Engineer: The target is a polymerase nucleotidyl transferase domain-containing protein from Bacteria, and the sequence may be only one domain of it. Target sequence: MPNIQLIIKAIRETLNPKKIILFGSYSRGEQKKDSDIDLAVIRKSPYKLGQRAKVSRYLINVGYDWEISPDIHIFSEKEFNNRLKNNSLFIREIMKGKTVYAV
The binder is a minibinder of 81 residues, and it is the first baseline. Starting binder sequence: MAEEEHKEPVDPPEEQLRLIEKHKEYKKLMKELNKLEKETEAALKNPGSSEEEIYKLLKELDDLADEVAKVKKEMKREARQ

Here is the predicted structure of the unmutated complex.
Amino acid sequence: MPNIQLIIKAIRETLNPKKIILFGSYSRGEQKKDSDIDLAVIRKSPYKLGQRAKVSRYLINVGYDWEISPDIHIFSEKEFNNRLKNNSLFIREIMKGKTVYAV
Amino acid sequence: MAEEEHKEPVDPPEEQLRLIEKHKEYKKLMKELNKLEKETEAALKNPGSSEEEIYKLLKELDDLADEVAKVKKEMKREARQ
């Protein structure tokens, strides 16, 4: 498993998340060499512009090895729950993932 | 070319060229990212900056950071071939 704890720390320090879910190929152990690490970040507030740049800057500053890139999908709790109730295929895939951080 | 046991491959032009071009792209994008971050910070601190200007800068910042991450990932893949 790539250094997911450093990625989790970056997200915690920049986005104040309620929950982080690892999903996709890394959660199933089906990742290929060039697969991204898919992370759903659920927070109380909606996504705000500039937030992905803050995570990326944090990772750059701490010398993160970009051999495997995180693919970060940011949701508010309200947005996430609404799309879950509407049977979004993407949200259902996230729900199959593993919670790697929660408050 | 089975005869190239030395593997002139120490220097296959196409792979080396791709890595060199990716390094150039990464350096350019990092320079742009640093500049955009400074411009955005200045706009956020300036009471005279319009909400439209700040919105545009923050969106550009997210997009540029995404491009940097993509190019960095591609450089790592090219370097491991």
Where does the binder sit?

Analyst: On a patch of mixed character. The target offers basic Arg52 and Arg57, acidic Asp34, Asp36, Asp65 and Glu67, and nonpolar surface at Leu49, Ala53, Ile60 and Trp66. Two binder helices cover it. Helix 1 brings Met30 to Ile60, and Asn34 and Glu37 to Arg57. Helix 2 does most of the work: Tyr55, Leu58 and Lys59 lie against Leu49, Leu61 and Ala65 against Ala53, and the lysines and arginines near its end face the acidic residues. Nobody has measured binding here; the structures and the effects of each mutation are all computed by a prediction model.

Engineer: Start with the middle of helix 2. Is binding to the target preserved in the Asp62→Trp variant?

Analyst: No, it's predicted to be reduced. In the baseline, binder Asp62 hydrogen-bonds to target Tyr47 and to the backbone of Gly50, Arg52 and Ala53. With Trp62 the model finds no placement it trusts. Probably a large, mostly nonpolar side chain can't replace that set of polar contacts. The baseline stands.

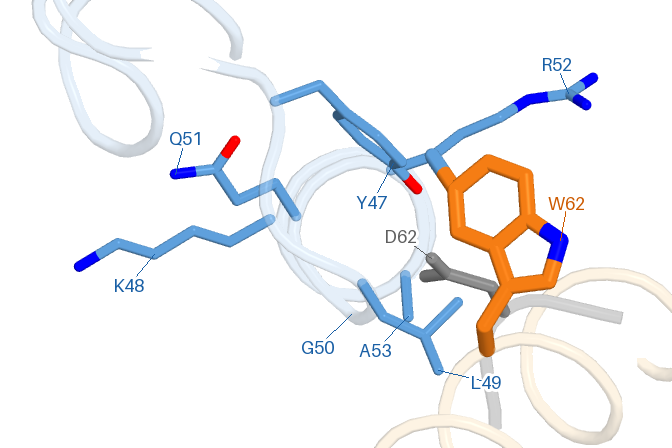
Asp62→Trp, with the old side chain in gray, the new one in orange and target residues, including Tyr47, Gly50, Arg52 and Ala53, in blue. Each close-up shows one of several predicted models, with close polar atoms joined by dashes; the text follows the consensus of the predictions, so the two can differ.

Engineer: I need a binder at least as good as the baseline. Does the variant with Asp62→Tyr, Lys76→Ala and Arg80→His clear that bar?

Analyst: No, it's predicted to fall short, and its pose is unreliable. Asp62 has the hydrogen bonds just described, Lys76 a salt bridge with target Asp65, and Arg80 one with target Glu67, though Arg80 also sits near the like-charged Lys33. All three mutations disturb polar contacts, and this variant can't say which one matters. The baseline is unchanged.

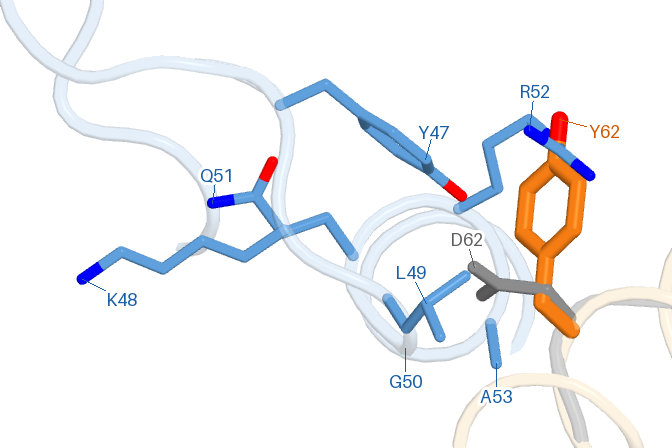
Asp62→Tyr, laid onto the earlier design's pose, near target Tyr47, Gly50, Arg52 and Ala53.

Engineer: Explain how Lys72→Leu, Lys73→Arg and Arg80→His together change binding to the target.

Analyst: They boost it strongly, by prediction. Leu72 keeps Lys72's contact with target Trp66 and adds Ile60, which suits a nonpolar side chain. Arg73 keeps the salt bridge with target Asp36 and now lies against Trp66 and Glu67, while giving up Lys73's hydrogen bond to the backbone of Asp34. His80 only grazes Glu67, so Arg80's salt bridge is gone. The better nonpolar fit may drive the gain, but the three aren't separated. All three carry forward in the new baseline.

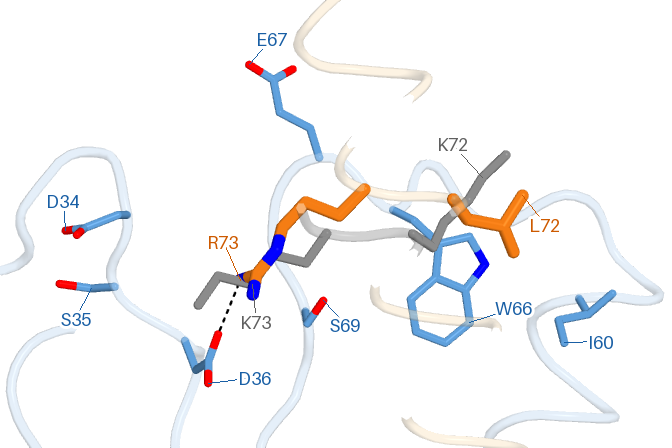
Lys72→Leu and Lys73→Arg, near target Asp36, Ile60, Trp66 and Glu67.

Engineer: On that new baseline, indicate whether Glu37→Asn, Asp62→Asn and Arg77→Gln raise, lower or preserve binding to the target.

Analyst: They lower it, by a large predicted margin, and no dependable pose emerges. Glu37 forms a salt bridge with target Arg57, Asp62 bonds to the backbone around Gly50 to Ala53, and Arg77 hydrogen-bonds to the backbone of Lys33 and Glu67. Every mutation removes a charge, which likely hurts at Glu37 at least, but the blame can't be divided. The baseline stays.

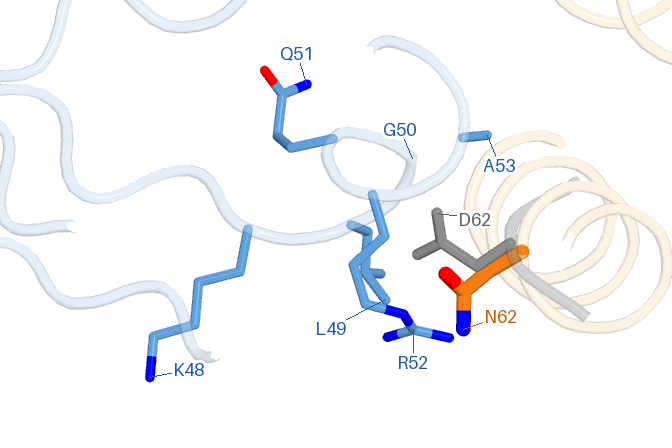
Asp62→Asn, laid onto the earlier design's pose, near target Gly50, Arg52 and Ala53.

Engineer: Is binding preserved in the variant with Leu33→Trp, Asp66→Phe and Ala69→Phe?

Analyst: No, it's predicted to be much reduced, with no trustworthy pose. Leu33, on helix 1, makes only slight contact with target Arg57. Asp66 has a salt bridge with target Arg52, and Ala69 rests on Trp66. Three bulky aromatic residues arrive at once and one acid is lost; crowding is a plausible cause, but not one this variant can pin to a position. The baseline holds.

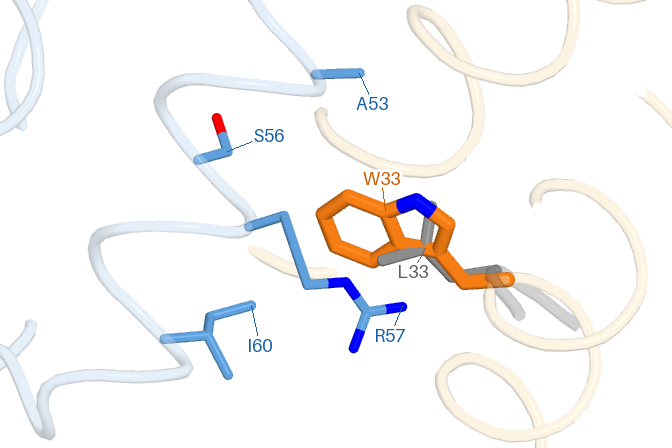
Leu33→Trp, near target Ala53, Ser56, Arg57 and Ile60.

Engineer: Does Ala69→Leu, by itself, give a binder at least as good as the baseline?

Analyst: No, it falls far short in the predictions. That is surprising from contacts alone, because Leu69 touches target Ser56 and Ile60 as well as Trp66. Elsewhere, Leu58 loses Gly50, and Asp62 swaps its bond to the Arg52 backbone for one to Tyr47. Perhaps the larger side chain shifts the helix slightly, at a cost to its neighbors. Ala69 stays.

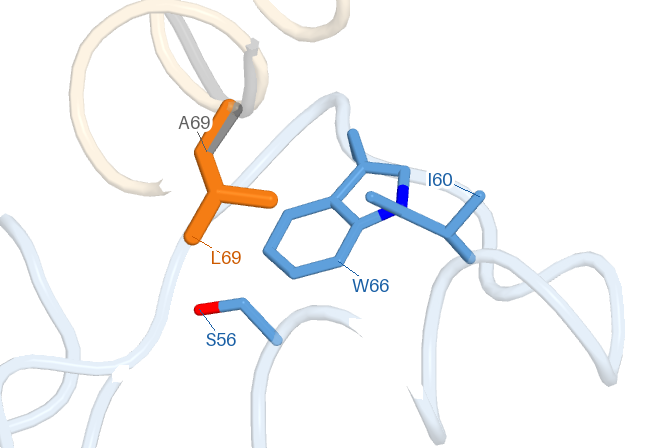
Ala69→Leu, near target Ser56, Ile60 and Trp66.

Engineer: How do Glu37→Gln, Leu58→Met and Arg73→Ile change binding?

Analyst: They erode it badly, as predicted, and the pose is lost. Glu37 and Arg73 hold salt bridges with target Arg57 and Asp36, and neither Gln nor Ile carries a charge to keep them. Leu58 lies against Leu49 and Gly50. Losing two charge pairs is a likely reason, though Leu58→Met can't be cleared. The baseline remains.

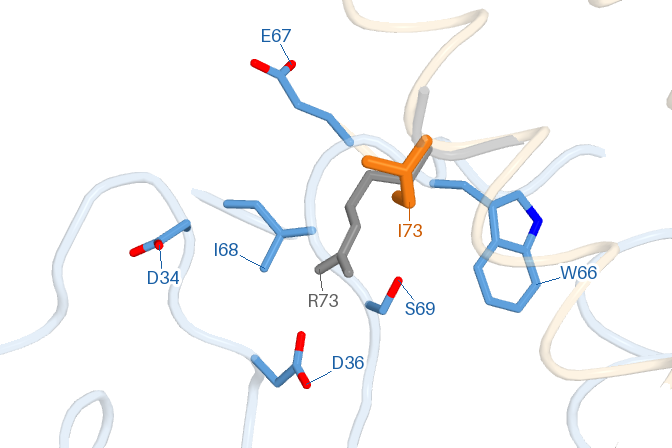
Arg73→Ile, laid onto the earlier design's pose, near target Asp36, Trp66 and Glu67.

Engineer: Do Leu33→Met, Asn34→His and Ala65→Asp raise, lower or preserve binding?

Analyst: They lower it, with a large predicted drop and no pose to rely on. Asn34 hydrogen-bonds to target Arg57, Leu33 lightly touches the same residue, and Ala65 sits against Ala53. Asp65 would put a charge against a nonpolar residue, a reasonable suspect, but the mutations come together. None is kept.

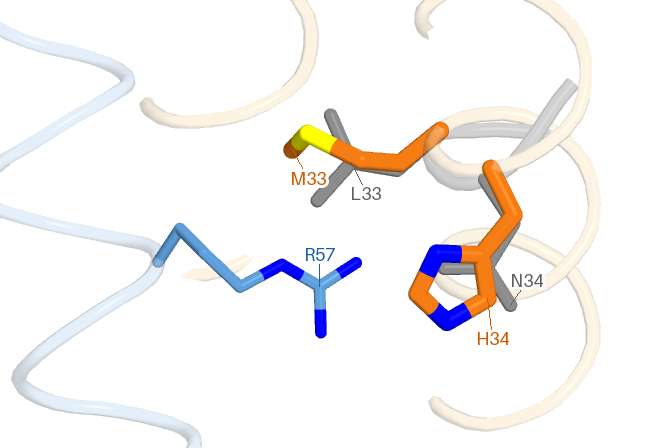
Asn34→His and Leu33→Met, laid onto the earlier design's pose, near target Arg57.

Engineer: Is binding preserved with Leu61→Met, Arg73→Asn and His80→Asn?

Analyst: Yes, essentially preserved in the predictions. Met61 still covers target Ala53, as one nonpolar side chain replacing another can. Asn73 loses the salt bridge with Asp36 but hydrogen-bonds to the backbone of Trp66 and Glu67 and reaches Ser69. Asn80 grazes Glu67 just as His80 does. The new polar contacts may offset the lost charge pair. With no gain, the baseline is kept.

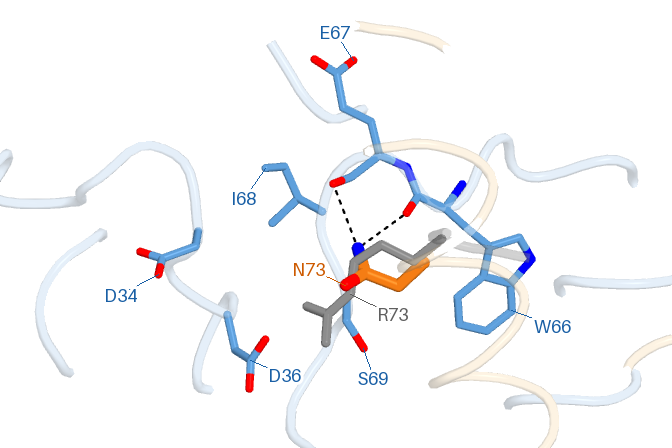
Arg73→Asn, near target Asp36, Trp66, Glu67 and Ser69.

Engineer: Does the single mutation Asp66→Trp clear the baseline's bar?

Analyst: No, it's predicted to fall far below it. Asp66 pairs with target Arg52; Trp66 of the binder merely brushes Ser69. Leu58 also loses Gly50 and Leu72 loses Ile60, while Asp62 gains a bond to Tyr47. The simplest reading is that an uncharged side chain can't answer the arginine. Asp66 stays.

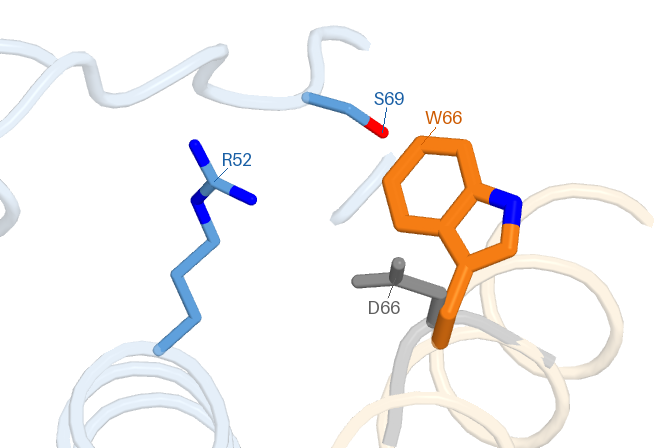
Asp66→Trp, near target Arg52 and Ser69.

Engineer: How does Lys76→Ala alone change binding to the target?

Analyst: It boosts it, a plain predicted gain. Lys76 lies along target Asp65 and Glu67, with no salt bridge in this baseline. Ala76 rests on Trp66 and Glu67 instead, and His80 now hydrogen-bonds to Asp65 and makes fuller contact with both acids. The shorter side chain may leave room for the histidine. Lys76→Ala joins the baseline.

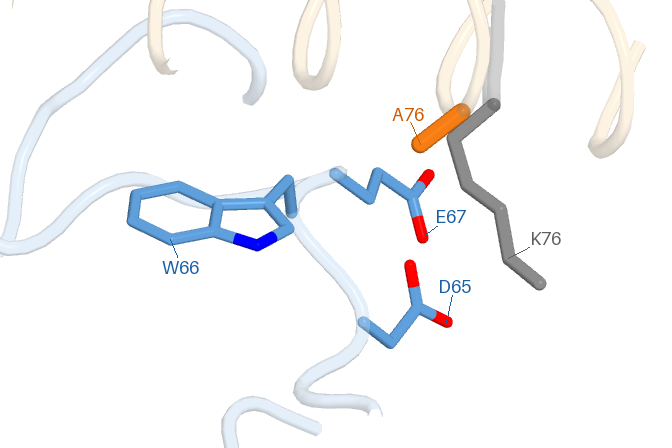
Lys76→Ala, near target Asp65, Trp66 and Glu67.

Engineer: With Ala76 in place, does Leu61→Asp raise, lower or preserve binding?

Analyst: It lowers it, and the predicted loss is large. Asp61 still touches target Ala53 and even gains a salt bridge with Arg57. But Asn34 loses its hydrogen bond to Arg57, and Asp62 lets go of Arg52. One new charge pair apparently doesn't repay the disturbance around a formerly nonpolar contact. Leu61 stays.

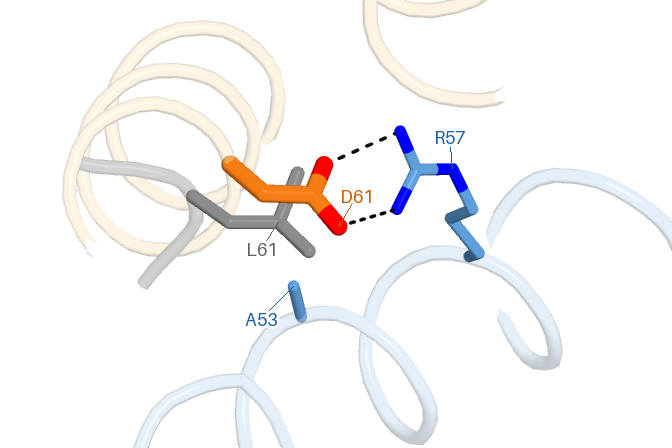
Leu61→Asp, near target Ala53 and Arg57.

Engineer: Is binding preserved in the variant with Leu17→Ala, Tyr55→Leu and Lys59→Ile?

Analyst: Yes, predicted to be about the same. Leu17, on helix 1, has no steady contact with the target before or after. Leu55 keeps Tyr55's contact with target Leu49, and Ile59 meets Leu49 more fully than Lys59, which only skims it. Nonpolar side chains suit that leucine, yet the extra contact brings no net gain. The baseline doesn't move.

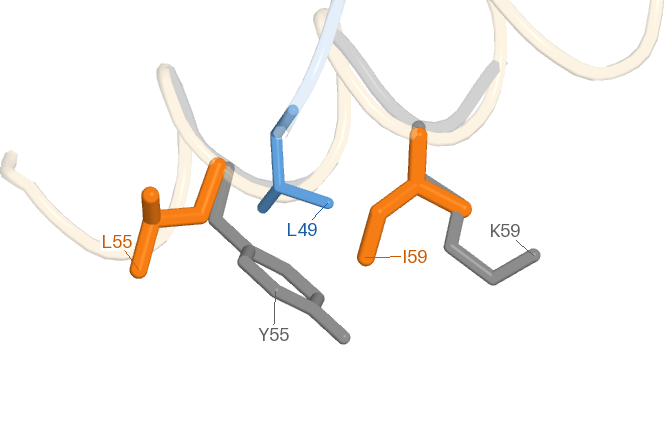
Tyr55→Leu and Lys59→Ile, near target Leu49.

Engineer: Would Asn34→Phe, Thr40→Val and Asp62→Tyr together at least match the baseline?

Analyst: No, they're predicted to fall far short, without a credible pose. Asn34 gives up its hydrogen bond to target Arg57, and Asp62 its bonds to the backbone of Gly50, Arg52 and Ala53. Thr40 has no steady target contact. Lost polar contacts are the likely trouble, but the shares are unknown. The baseline stays.

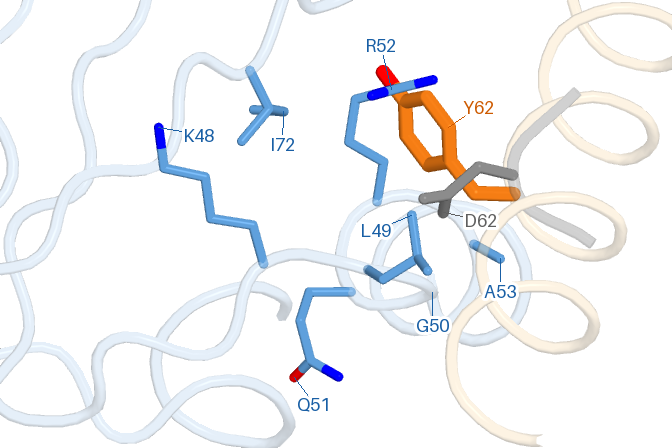
Asp62→Tyr from this combined variant, laid onto the earlier design's pose, near target Gly50, Arg52 and Ala53.

Engineer: Then take Asp62→Tyr by itself. What does it do to binding, briefly?

Analyst: It erodes it heavily, again by prediction, and again the pose can't be trusted. This isolates the position: the tyrosine is enough to cause a large loss. It is bulkier than aspartate and uncharged, so it probably can't keep the same backbone hydrogen bonds. Asp62 stays.

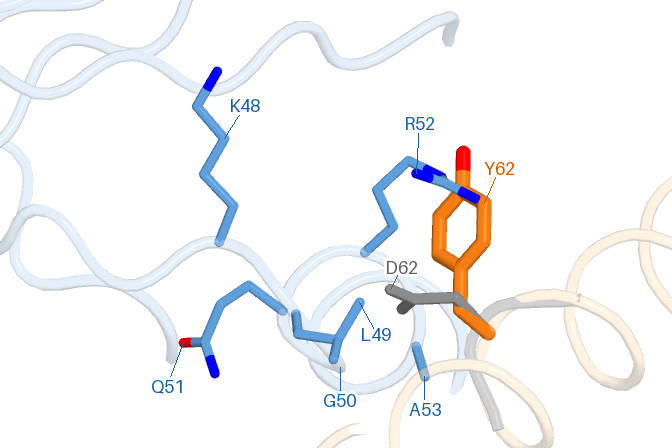
Asp62→Tyr alone, laid onto the earlier design's pose, near target Gly50, Arg52 and Ala53.

Engineer: And Lys59→Ile alone: does it raise, lower or preserve binding?

Analyst: It preserves it, in the model's estimate. Ile59 settles against target Leu49, where Lys59 has only a light touch, but Arg73 loses its contact with Trp66. The two changes may cancel out. The baseline keeps Lys59.

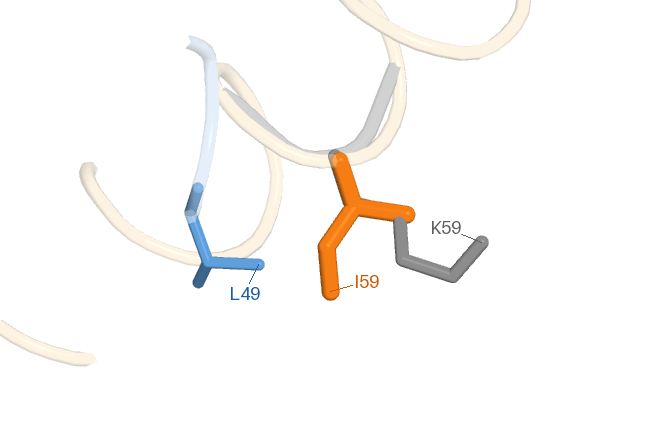
Lys59→Ile, near target Leu49.

Engineer: Is binding preserved with Ile54→Met, Leu61→Glu and Asp66→Leu?

Analyst: No, it's predicted to be much reduced. Glu61 and Leu66 barely reach target Ala53 and Arg52, so the Asp66 salt bridge is gone, and Asp62 loses Arg52 too. Residue 54 has no steady target contact either way. Charge and nonpolar character are each swapped into the wrong place, a likely cause, though the mutations aren't separated. The baseline is retained.

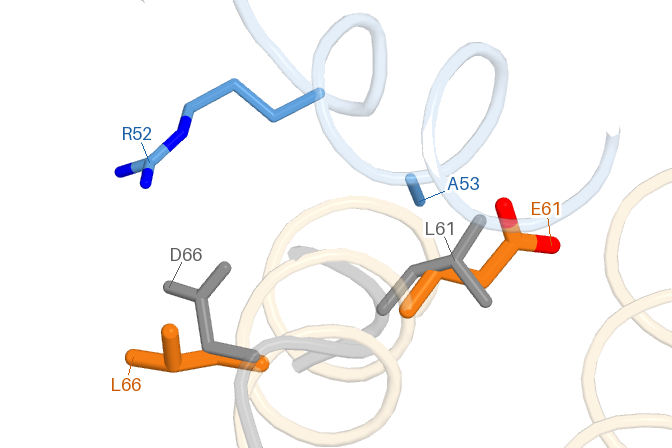
Leu61→Glu and Asp66→Leu, near target Arg52 and Ala53.

Engineer: Which design is the overall best, then?

Analyst: The baseline carrying Lys72→Leu, Lys73→Arg, Lys76→Ala and Arg80→His, predicted to be far better than the start. Final binder sequence: MAEEEHKEPVDPPEEQLRLIEKHKEYKKLMKELNKLEKETEAALKNPGSSEEEIYKLLKELDDLADEVAKVLREMAREAHQ

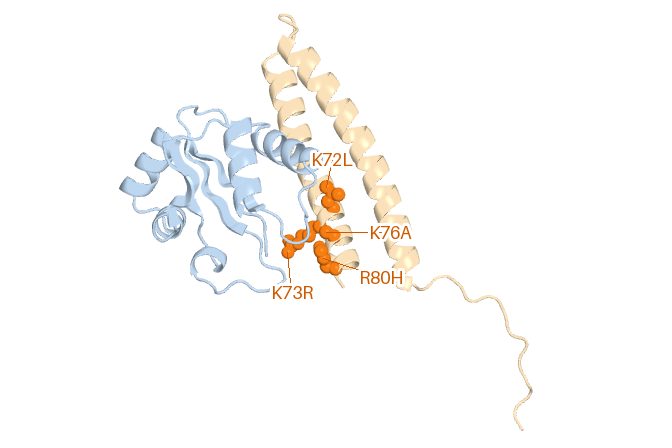
The whole final complex, with the target in pale blue, the binder in pale orange and the side chains that differ from the start as orange spheres.

Engineer: What does this target want from a binder?

Analyst: The predictions favor acids facing its basic residues. Keep Asp62 for the backbone of Gly50, Arg52 and Ala53: Trp and Tyr each fail there alone, and Asn fails in company. Keep Asp66 for Arg52, where Trp fails alone. Glu37 and Asn34 appear to serve Arg57, but they are only tested alongside other mutations.

Between those polar contacts, they favor nonpolar side chains of the right size. Position 61 wants one against Ala53; Asp fails alone, while Met is tolerated in a combination. Position 69 wants to stay small beside Trp66, since Leu fails despite touching more. Leu72 suits Ile60 and Trp66, though its benefit is known only together with Arg73 and His80. Near Leu49, positions 55 and 59 look forgiving.

Toward the acidic end, Ala76 is favored on its own evidence, with His80 reaching Asp65 and Glu67. Arg73 can pair with Asp36, but Asn is tolerated there in a combination, so that charge may not be essential. Avoid bulky replacements at 62, 66 and 69 and a charge at 61, and don't judge a mutation by added contacts alone.